# Mutations in a minibinder against TsaE

A helical glutamate, lying near a loop tryptophan, anchored the site on TsaE, a tRNA threonylcarbamoyladenosine biosynthesis protein from the bacterial candidate phyla. A 66-residue minibinder lay across this surface with two helices. All structures and binding outcomes described here were computed, and none came from an experiment.

Target sequence: MNMEKIFIIEKVEDLSKIVDFILSMKISSPLIFLYGNLGAGKTEFVRSFSKNFGIENVSSPTFNIVHRYENDKVKITHIDLYRITTLSHFLELDPYQLFEDSNFTFIEWPEILEQLDLKDYNLIKIFIEIVDEKRKVKILC

Starting binder sequence: QDEEYERLYELYVAARERVYEFDEMGIDDPETEAEYQAALEELRRYQDQLAELIERREEEEERAAQ

This is the structural model for those sequences.
């Protein structure tokens, strides 16, 4: 971990500040782990991030596990592991190919992946917590 | 080592699966609603504990990599 940053977010539109911060770091092809309880705003963060590139139809990939969004500027992969609790099931998704084919990969419910050695990847870990009706967002990278 | 994480992860997964079962079956009476809220609280607690452990491990790895 080289950096820790904390944001306090009162309104959904304030998520753009976090999007701008992440983009300013210019990290190549990051894997972005989204930690947070049900309803914390993980999918909304992906939507806000993708909107920065003109991608508007972001929805939770809970049923399909993987959604991919692409235009002439960016390829975004959005993975939701809520229903995947073993590494063997995760590996059946061929995830390393998905990572390599993406400019940004977002992973909701990433806790199972803490068991993997991902040293060759650029990881950004984002923890979203609701405190007193506000969102505290911690970024480790 | 990782024994604390693995044990906590197992508890977290069990709590996740319990919440998921309620989401699939529906909730239509006060006793079931109370059980669902307890399951949500349990999931929240284990997830928070995992997050704290992950943050601690990140700090330890940074010190070791100097």
């Amino acid at each position: 971990m080289n950096m820790e940053k904390i944001f306090i977010i009162e309104k959904v539109e304030d998520l753009s500040k976090i999007v701008d911060f992440i983009l300013s770091m210019k990290i190549s092809s990051p894997l972005i782990f989204l930690y947070g309880n049900l309803g914390a705003g993980k999918t909304e963060f992906v939507r806000s991030f993708s909107k920065n590139f003109g991608i508007e139809n972001v929805s939770s990939p809970t049923f399909n596990i993987v959604h991919r969004y692409e235009n002439d500027k960016v390829k975004i992969t959005h993975i939701d592991l809520y229903r995947i609790t073993t590494l063997s099931h995760f590996l059946e998704l061929d995830p390393y190919q998905l990572f390599e084919d993406s400019n940004f990969t977002f992973i909701e419910w990433p806790e199972i992946l803490e068991q993997l050695d991902l040293k060759d990847y650029n990881l950004i870990k984002i923890f979203i917590e609701i405190v007193d009706e506000k969102r505290k967002v911690k970024i480790l990278c | 080592q990782d024994e604390e994480y693995e044990r906590l992860y197992e508890l977290y997964v069990a709590a996740r699966e319990r919440v998921y079962e309620f989401d699939e079956m529906g909730i239509d009476d006060p006793e079931t609603e109370a059980e669902y809220q307890a399951a949500l609280e349990e999931l929240r607690r284990y997830q928070d504990q995992l997050a704290e452990l992950i943050e601690r491990r990140e700090e330890e790895e940074e010190r070791a990599a100097q």

The binder's first helix reached the target's L81–T85 loop, its second reached the loop around N37 and the strands bearing K125, F127 and K138, and both met the glutamate, E111. Each candidate was compared with the template, the best design up to that point. Mutations always refer to the binder.

## E58T

E58, in the second helix, packed against target M1 and formed a salt bridge with K125, but also sat near the like charge of E114. With threonine there, predicted binding was stronger, and the candidate became the template. T58 hydrogen-bonded to target K125 and packed against it and L140. A short, neutral side chain probably relieved the repulsion while keeping a polar partner for the lysine.

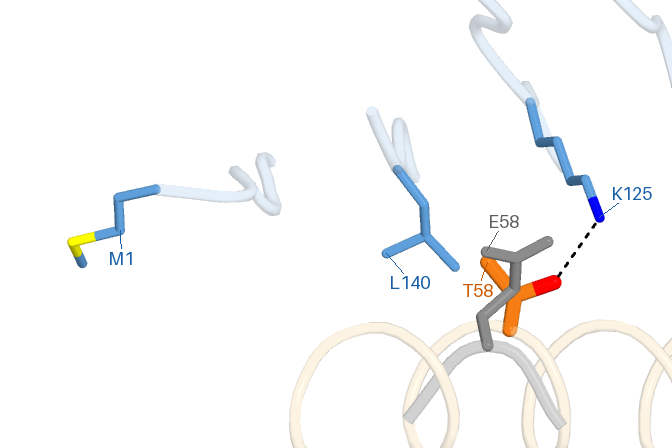
E58T is shown with the old side chain in gray, the new one in orange, and target M1, K125 and L140 in blue. Dashes in these pictures mark polar contacts in a single prediction; the description keeps to bonds found in a majority of the models.

## Y12F/E24D/Q47D

Y12 packed against target W109 and E111 and hydrogen-bonded to the latter, while E24 grazed R83. Q47 touched W109 and hydrogen-bonded to N37, E111 and the G36 backbone. The candidate came out far behind in the prediction, with no reliable placement on the target. Removing two hydrogen-bond donors to E111 and adding a negative charge nearby may explain this, although the mutations were not separated.

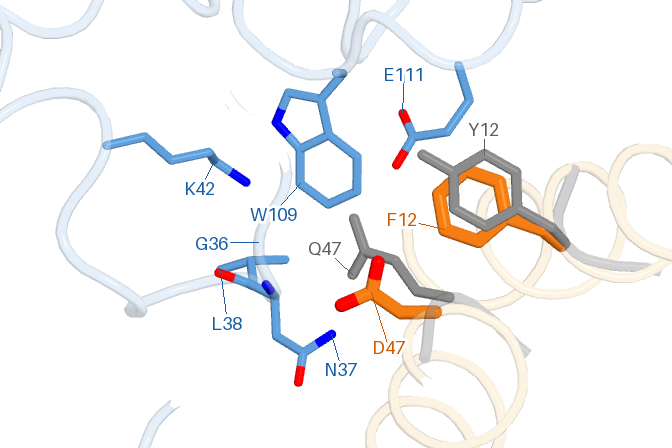
Q47D and Y12F are overlaid on the earlier pose, near target G36, N37, W109 and E111.

## L50R

L50 packed against target E111. Substituting arginine decreased predicted affinity sharply and left the binding mode uncertain. Although arginine could in principle pair with the glutamate, this position probably lacked room for a long, charged side chain.

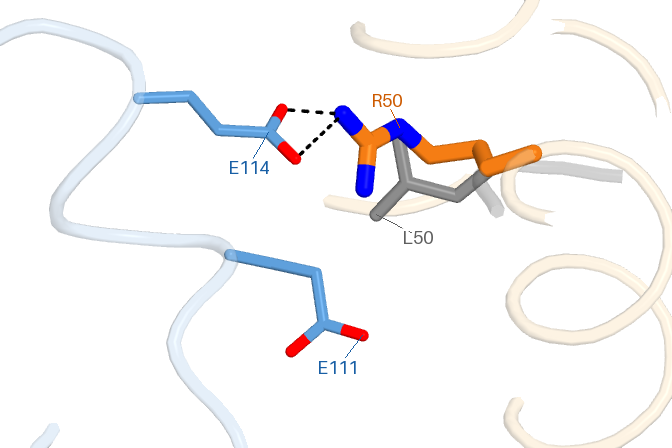
L50R is shown beside target E111 and E114.

## I54G

I54 lay against target Y35, E111, E114 and F127. The predicted effect of glycine was strongly negative, and no dependable complex emerged. Deleting the side chain presumably emptied a well-packed spot and also loosened the helix.

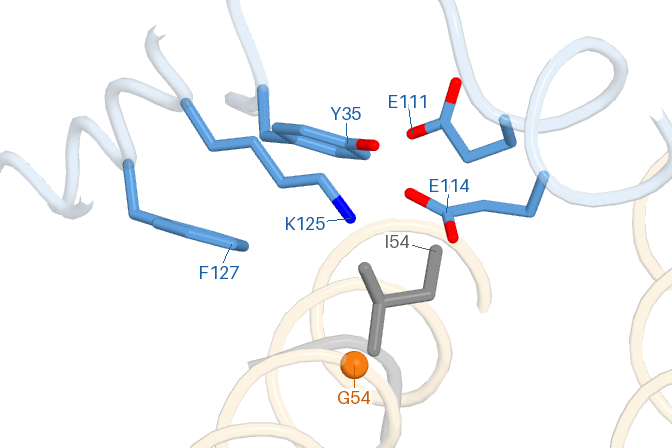
I54G is overlaid on the earlier pose, among target Y35, E111, E114 and F127.

## Y9L/Y20F/E55P

Y9 hydrogen-bonded to the target's T85 backbone and packed against E111 and I112. Y20 touched Y82 and hydrogen-bonded to R83, while E55 lay on F127 and formed a salt bridge with K138. Predicted binding was much weaker for this combination. L9 touched target E111 and Q115, F20 only R83, and P55 F127 and L140. All three had lost their polar interactions and proline may have distorted the helix, so no single cause could be assigned.

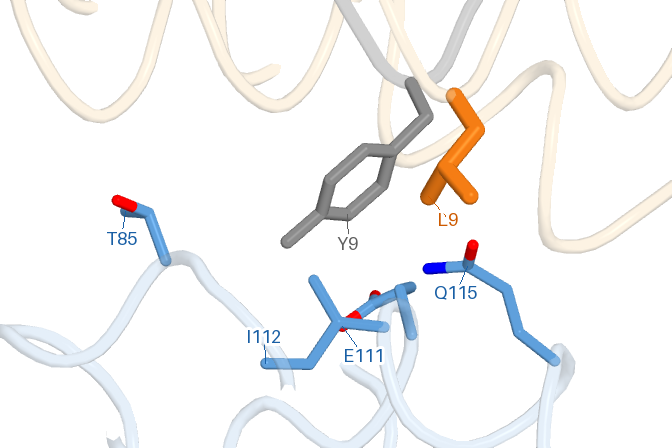
Y9L is shown with target T85, E111, I112 and Q115.

## R44V/R45E/Q47M

R44 packed against target N37, R45 had no lasting contact, and Q47 hydrogen-bonded to G36, N37 and E111. Together the mutations decreased predicted affinity. V44 still touched N37 and bonded to it through the backbone, while E45 made no stable contact. M47 packed against target N37, L38 and W109, which plausibly failed to repay the loss of the glutamine's hydrogen bonds.

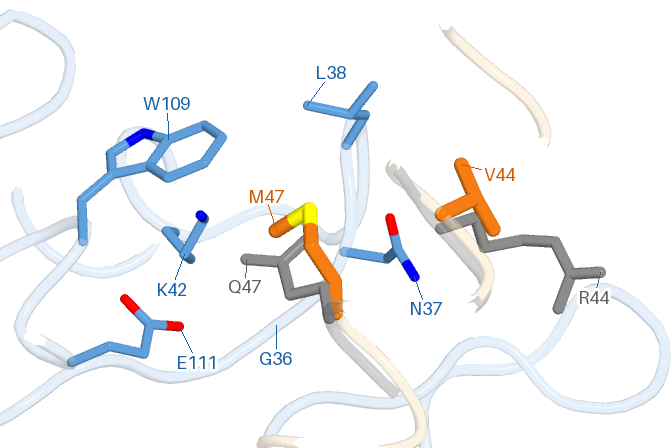
Q47M and R44V are shown near target N37, L38, W109 and E111.

## Y5E/E55M/E62I

Y5 packed against target E114 and Q115 and hydrogen-bonded to Q115 and the E111 backbone. E55 contacted F127 and K138, and E62 met N2. The candidate came out level in the prediction, and the template was retained. E5 only brushed E114, M55 kept both packing partners without the salt bridge, and I62 touched N2 and L140. Binder R57 also gained a salt bridge to target E114, so gains may have masked losses.

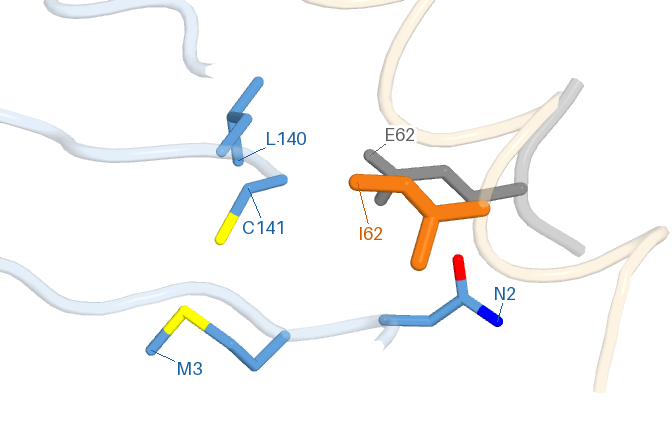
E62I is shown with target N2, M3, L140 and C141.

## E55P

Here proline alone replaced E55, the partner of target F127 and K138. The predicted effect was strongly negative, and the binder could not be placed with confidence. Proline lacks the backbone hydrogen-bond donor that a helix needs, and this mutation could by itself have accounted for the result of Y9L/Y20F/E55P.

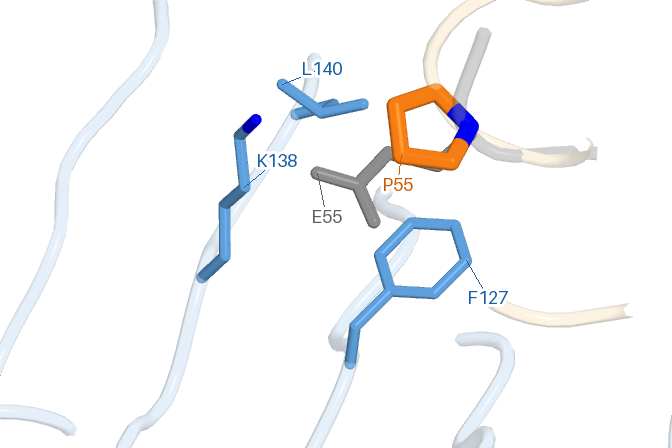
E55P is overlaid on the earlier pose, beside target F127, K138 and L140.

## R16E/L43Y/E62L

R16 hydrogen-bonded to the backbone of target L81, Y82 and I84 and packed against Y82 and W109. L43 lightly touched L38 and W109, and E62 contacted N2. Predicted affinity decreased steeply, with no trustworthy pose. The charge reversal was the likeliest cause, since glutamate cannot donate hydrogen bonds to backbone carbonyls, but it was not tested alone.

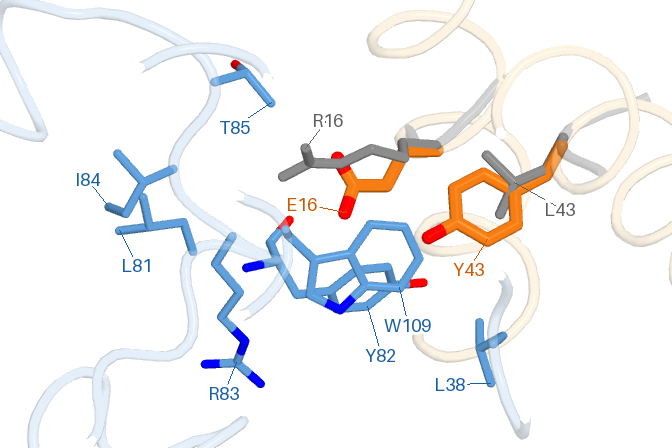
R16E and L43Y are overlaid on the earlier pose, near target L38, L81–T85 and W109.

## E55V

Valine was next tried in place of E55, which lay on target F127 and paired with K138. This candidate fell far behind in the prediction. V55 touched F127 and L140 but no longer reached K138. Because methionine had been tolerated in a combination, short reach and valine's poor fit to helices may have mattered more than the lost charge.

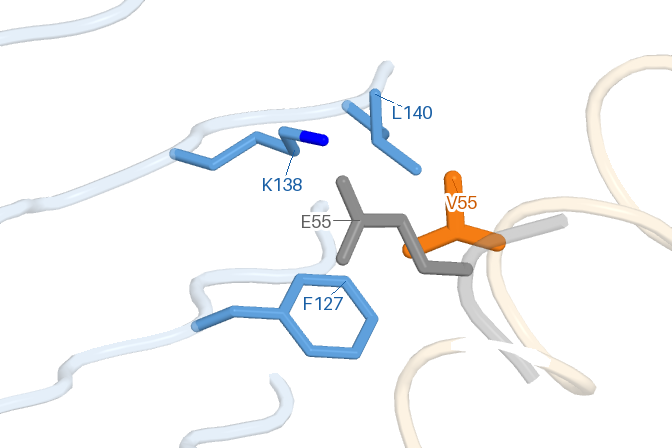
E55V is shown with target F127, K138 and L140.

## E17K

E17 made only glancing contact with target T85. Predicted binding was essentially unchanged with lysine, which was not carried forward. K17 packed against T85 but formed no salt bridge, suggesting that charge mattered little at this edge.

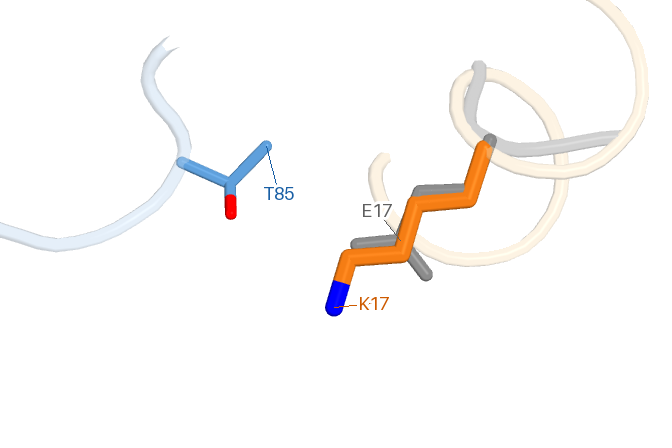
E17K is shown next to target T85.

## Y12H/I54H/E55A

Y12 contacted target W109 and E111, I54 sat between Y35, E111, E114 and F127, and E55 reached F127 and K138. The combined predicted effect was heavily negative, and the pose was unresolved. The histidines put polar rings at two packed positions and alanine shortened a third, so any of them could have contributed.

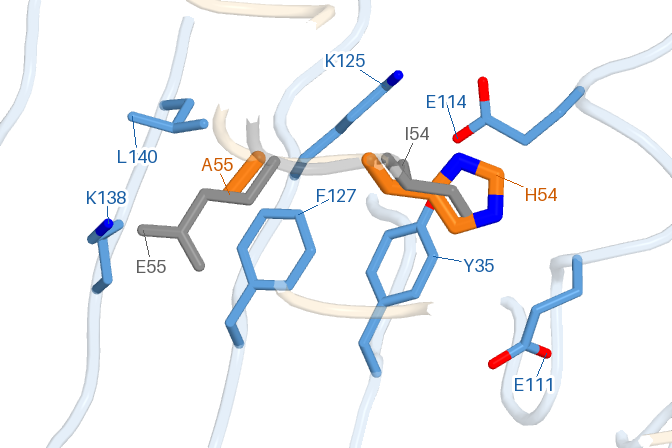
I54H and E55A are shown with target Y35, E114, F127 and K138.

## Y20W/D48T/E62M

Y20 packed against target Y82 and R83 and hydrogen-bonded to R83. D48 hydrogen-bonded to N37, and E62 touched N2, bonding to it through the backbone. The candidate came out ahead in the prediction, and all three mutations joined E58T in the template.

W20 hydrogen-bonded to the target's Y82 backbone and spread across Y82, R83 and T85. T48 preserved the bond to N37, while M62 kept the N2 contacts and added packing against M3 and L140. Broader nonpolar contact at both ends of the site and the removal of two acidic side chains may have helped, but the individual shares were unknown.

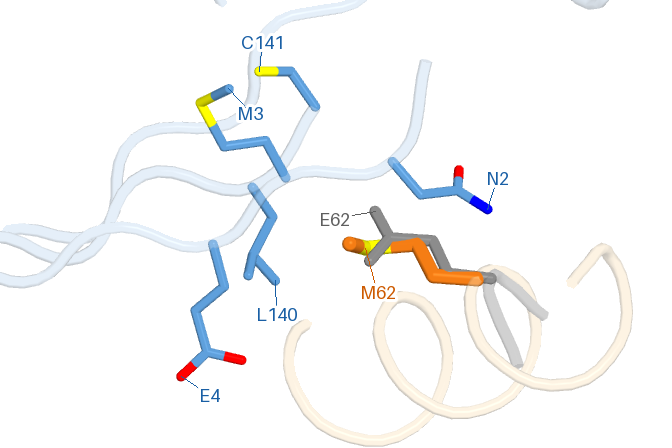
E62M is shown with target N2, M3, E4 and L140.

## I54F

In the new template, I54 still packed against target Y35, E111, E114 and F127. Phenylalanine made predicted binding weaker. F54 touched the same four residues, while binder Y5 lost its packing against E114 and R44 its bond to N37. The larger ring may have nudged the helices out of their preferred fit.

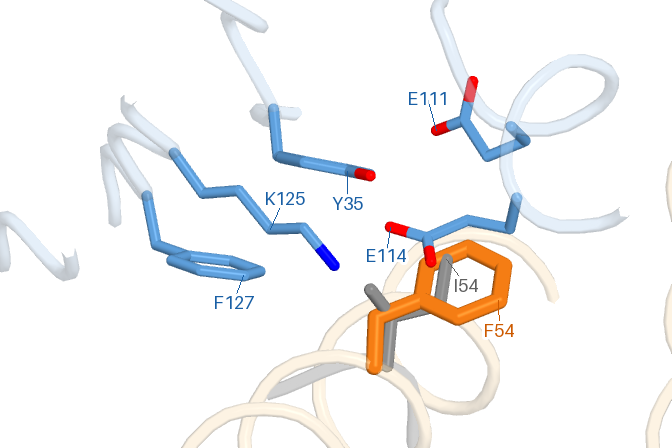
I54F is shown among target Y35, E111, E114 and F127.

## Q1M

The binder's first residue, Q1, had no persistent target contact. The predicted effect of methionine was neutral, and the template stood. The new side chain touched target Q115, but a contact from a presumably mobile chain end seemed to add little.

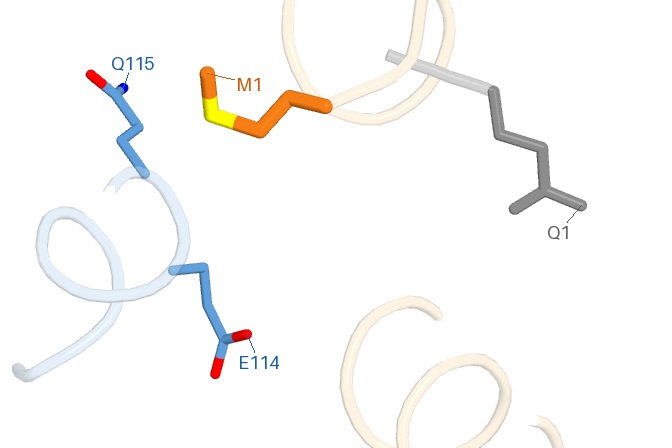
Q1M is shown near target E114 and Q115, with the old binder overlaid on the new pose.

## Y12L/R44K/I54F

Y12 contacted target W109 and E111, R44 contacted N37, and I54 occupied the patch by Y35 and F127. Predicted affinity decreased greatly when all three were replaced. L12 kept only packing against E111, K44 had no stable partner, and F54 now lay against target T85, E111 and I112, implying a shifted binder. The loss exceeded that of I54F alone, suggesting an added cost from Y12L, R44K or both.

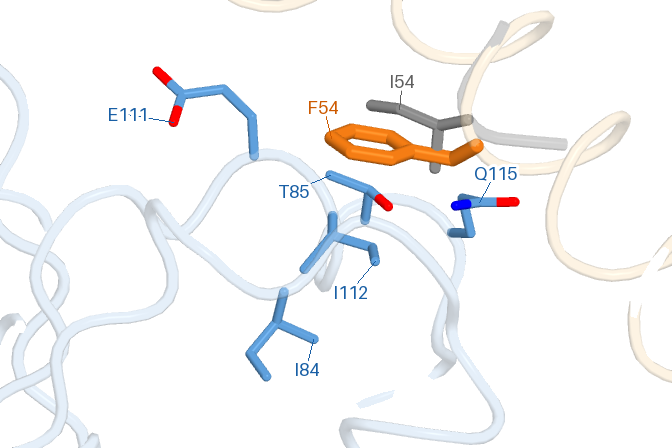
I54F is shown with target T85, E111 and I112, with the old binder overlaid on the new pose.

## V13I

V13 packed against target T85. Isoleucine left predicted affinity about where it was and was not adopted. I13 touched the same threonine while binder W20 lost its contact there, so the extra carbon may simply have redistributed the packing.

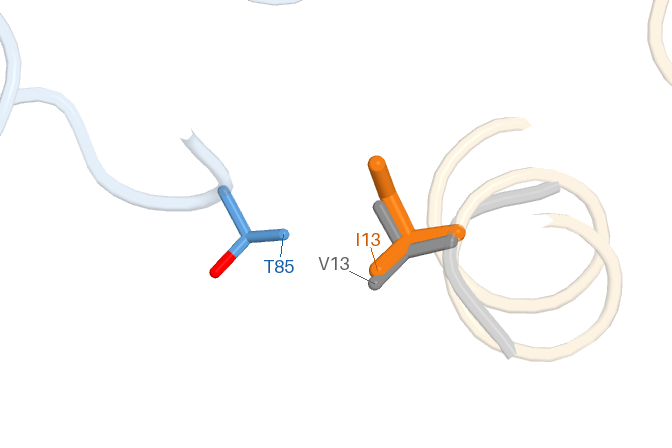
V13I is shown against target T85.

## Y9W

Y9 hydrogen-bonded to the target's T85 backbone and packed against E111 and I112. Tryptophan came out even in the prediction, so tyrosine stayed. W9 packed against all three residues without the hydrogen bond, its larger surface perhaps compensating for that loss.

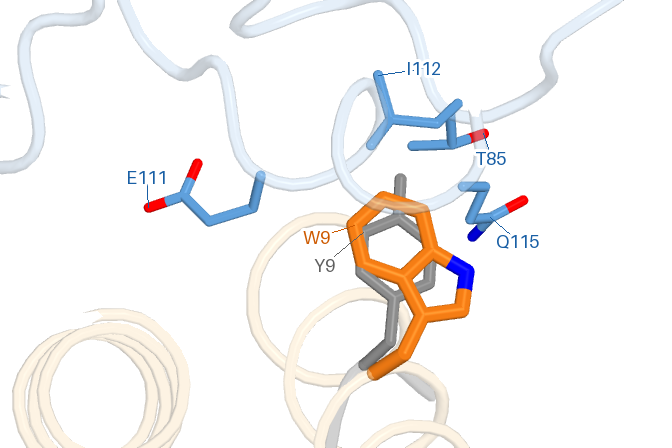
Y9W is shown with target T85, E111, I112 and Q115.

## The resulting design and the preferences of the site

The best design carried Y20W/D48T/E58T/E62M. Its predicted binding was much stronger than that of the starting binder, and its interface was modelled with confidence.

Final binder sequence: QDEEYERLYELYVAARERVWEFDEMGIDDPETEAEYQAALEELRRYQTQLAELIERRTEEEMRAAQ

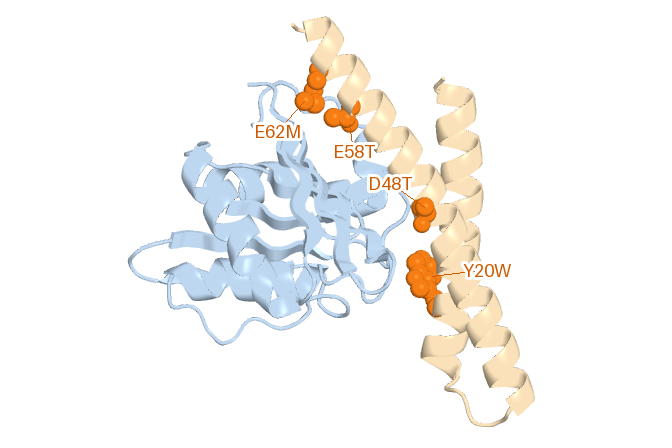
The final complex is shown with the target in pale blue, the binder in pale orange and the mutated side chains as orange spheres.

The predictions favored a central pair of hydrogen-bond donors, binder Y12 and Q47, for target E111, together with R16 facing the backbone of the L81–I84 loop. The evidence for these three came only from combined mutations. Single mutations supported medium-sized aliphatic side chains at binder positions 50 and 54, a long, helix-compatible residue at 55 reaching target F127 and K138, and a small, neutral, polar residue at 58 beside K125.

Toward the edges, the predictions favored W20, T48 and M62 as a set and accepted either tyrosine or tryptophan at binder position 9, while the changes at 1, 13 and 17 made little difference. They argued against arginine at 50, glycine or an aromatic ring at 54, proline or valine at 55, and probably acidic side chains crowding target E111 and E114.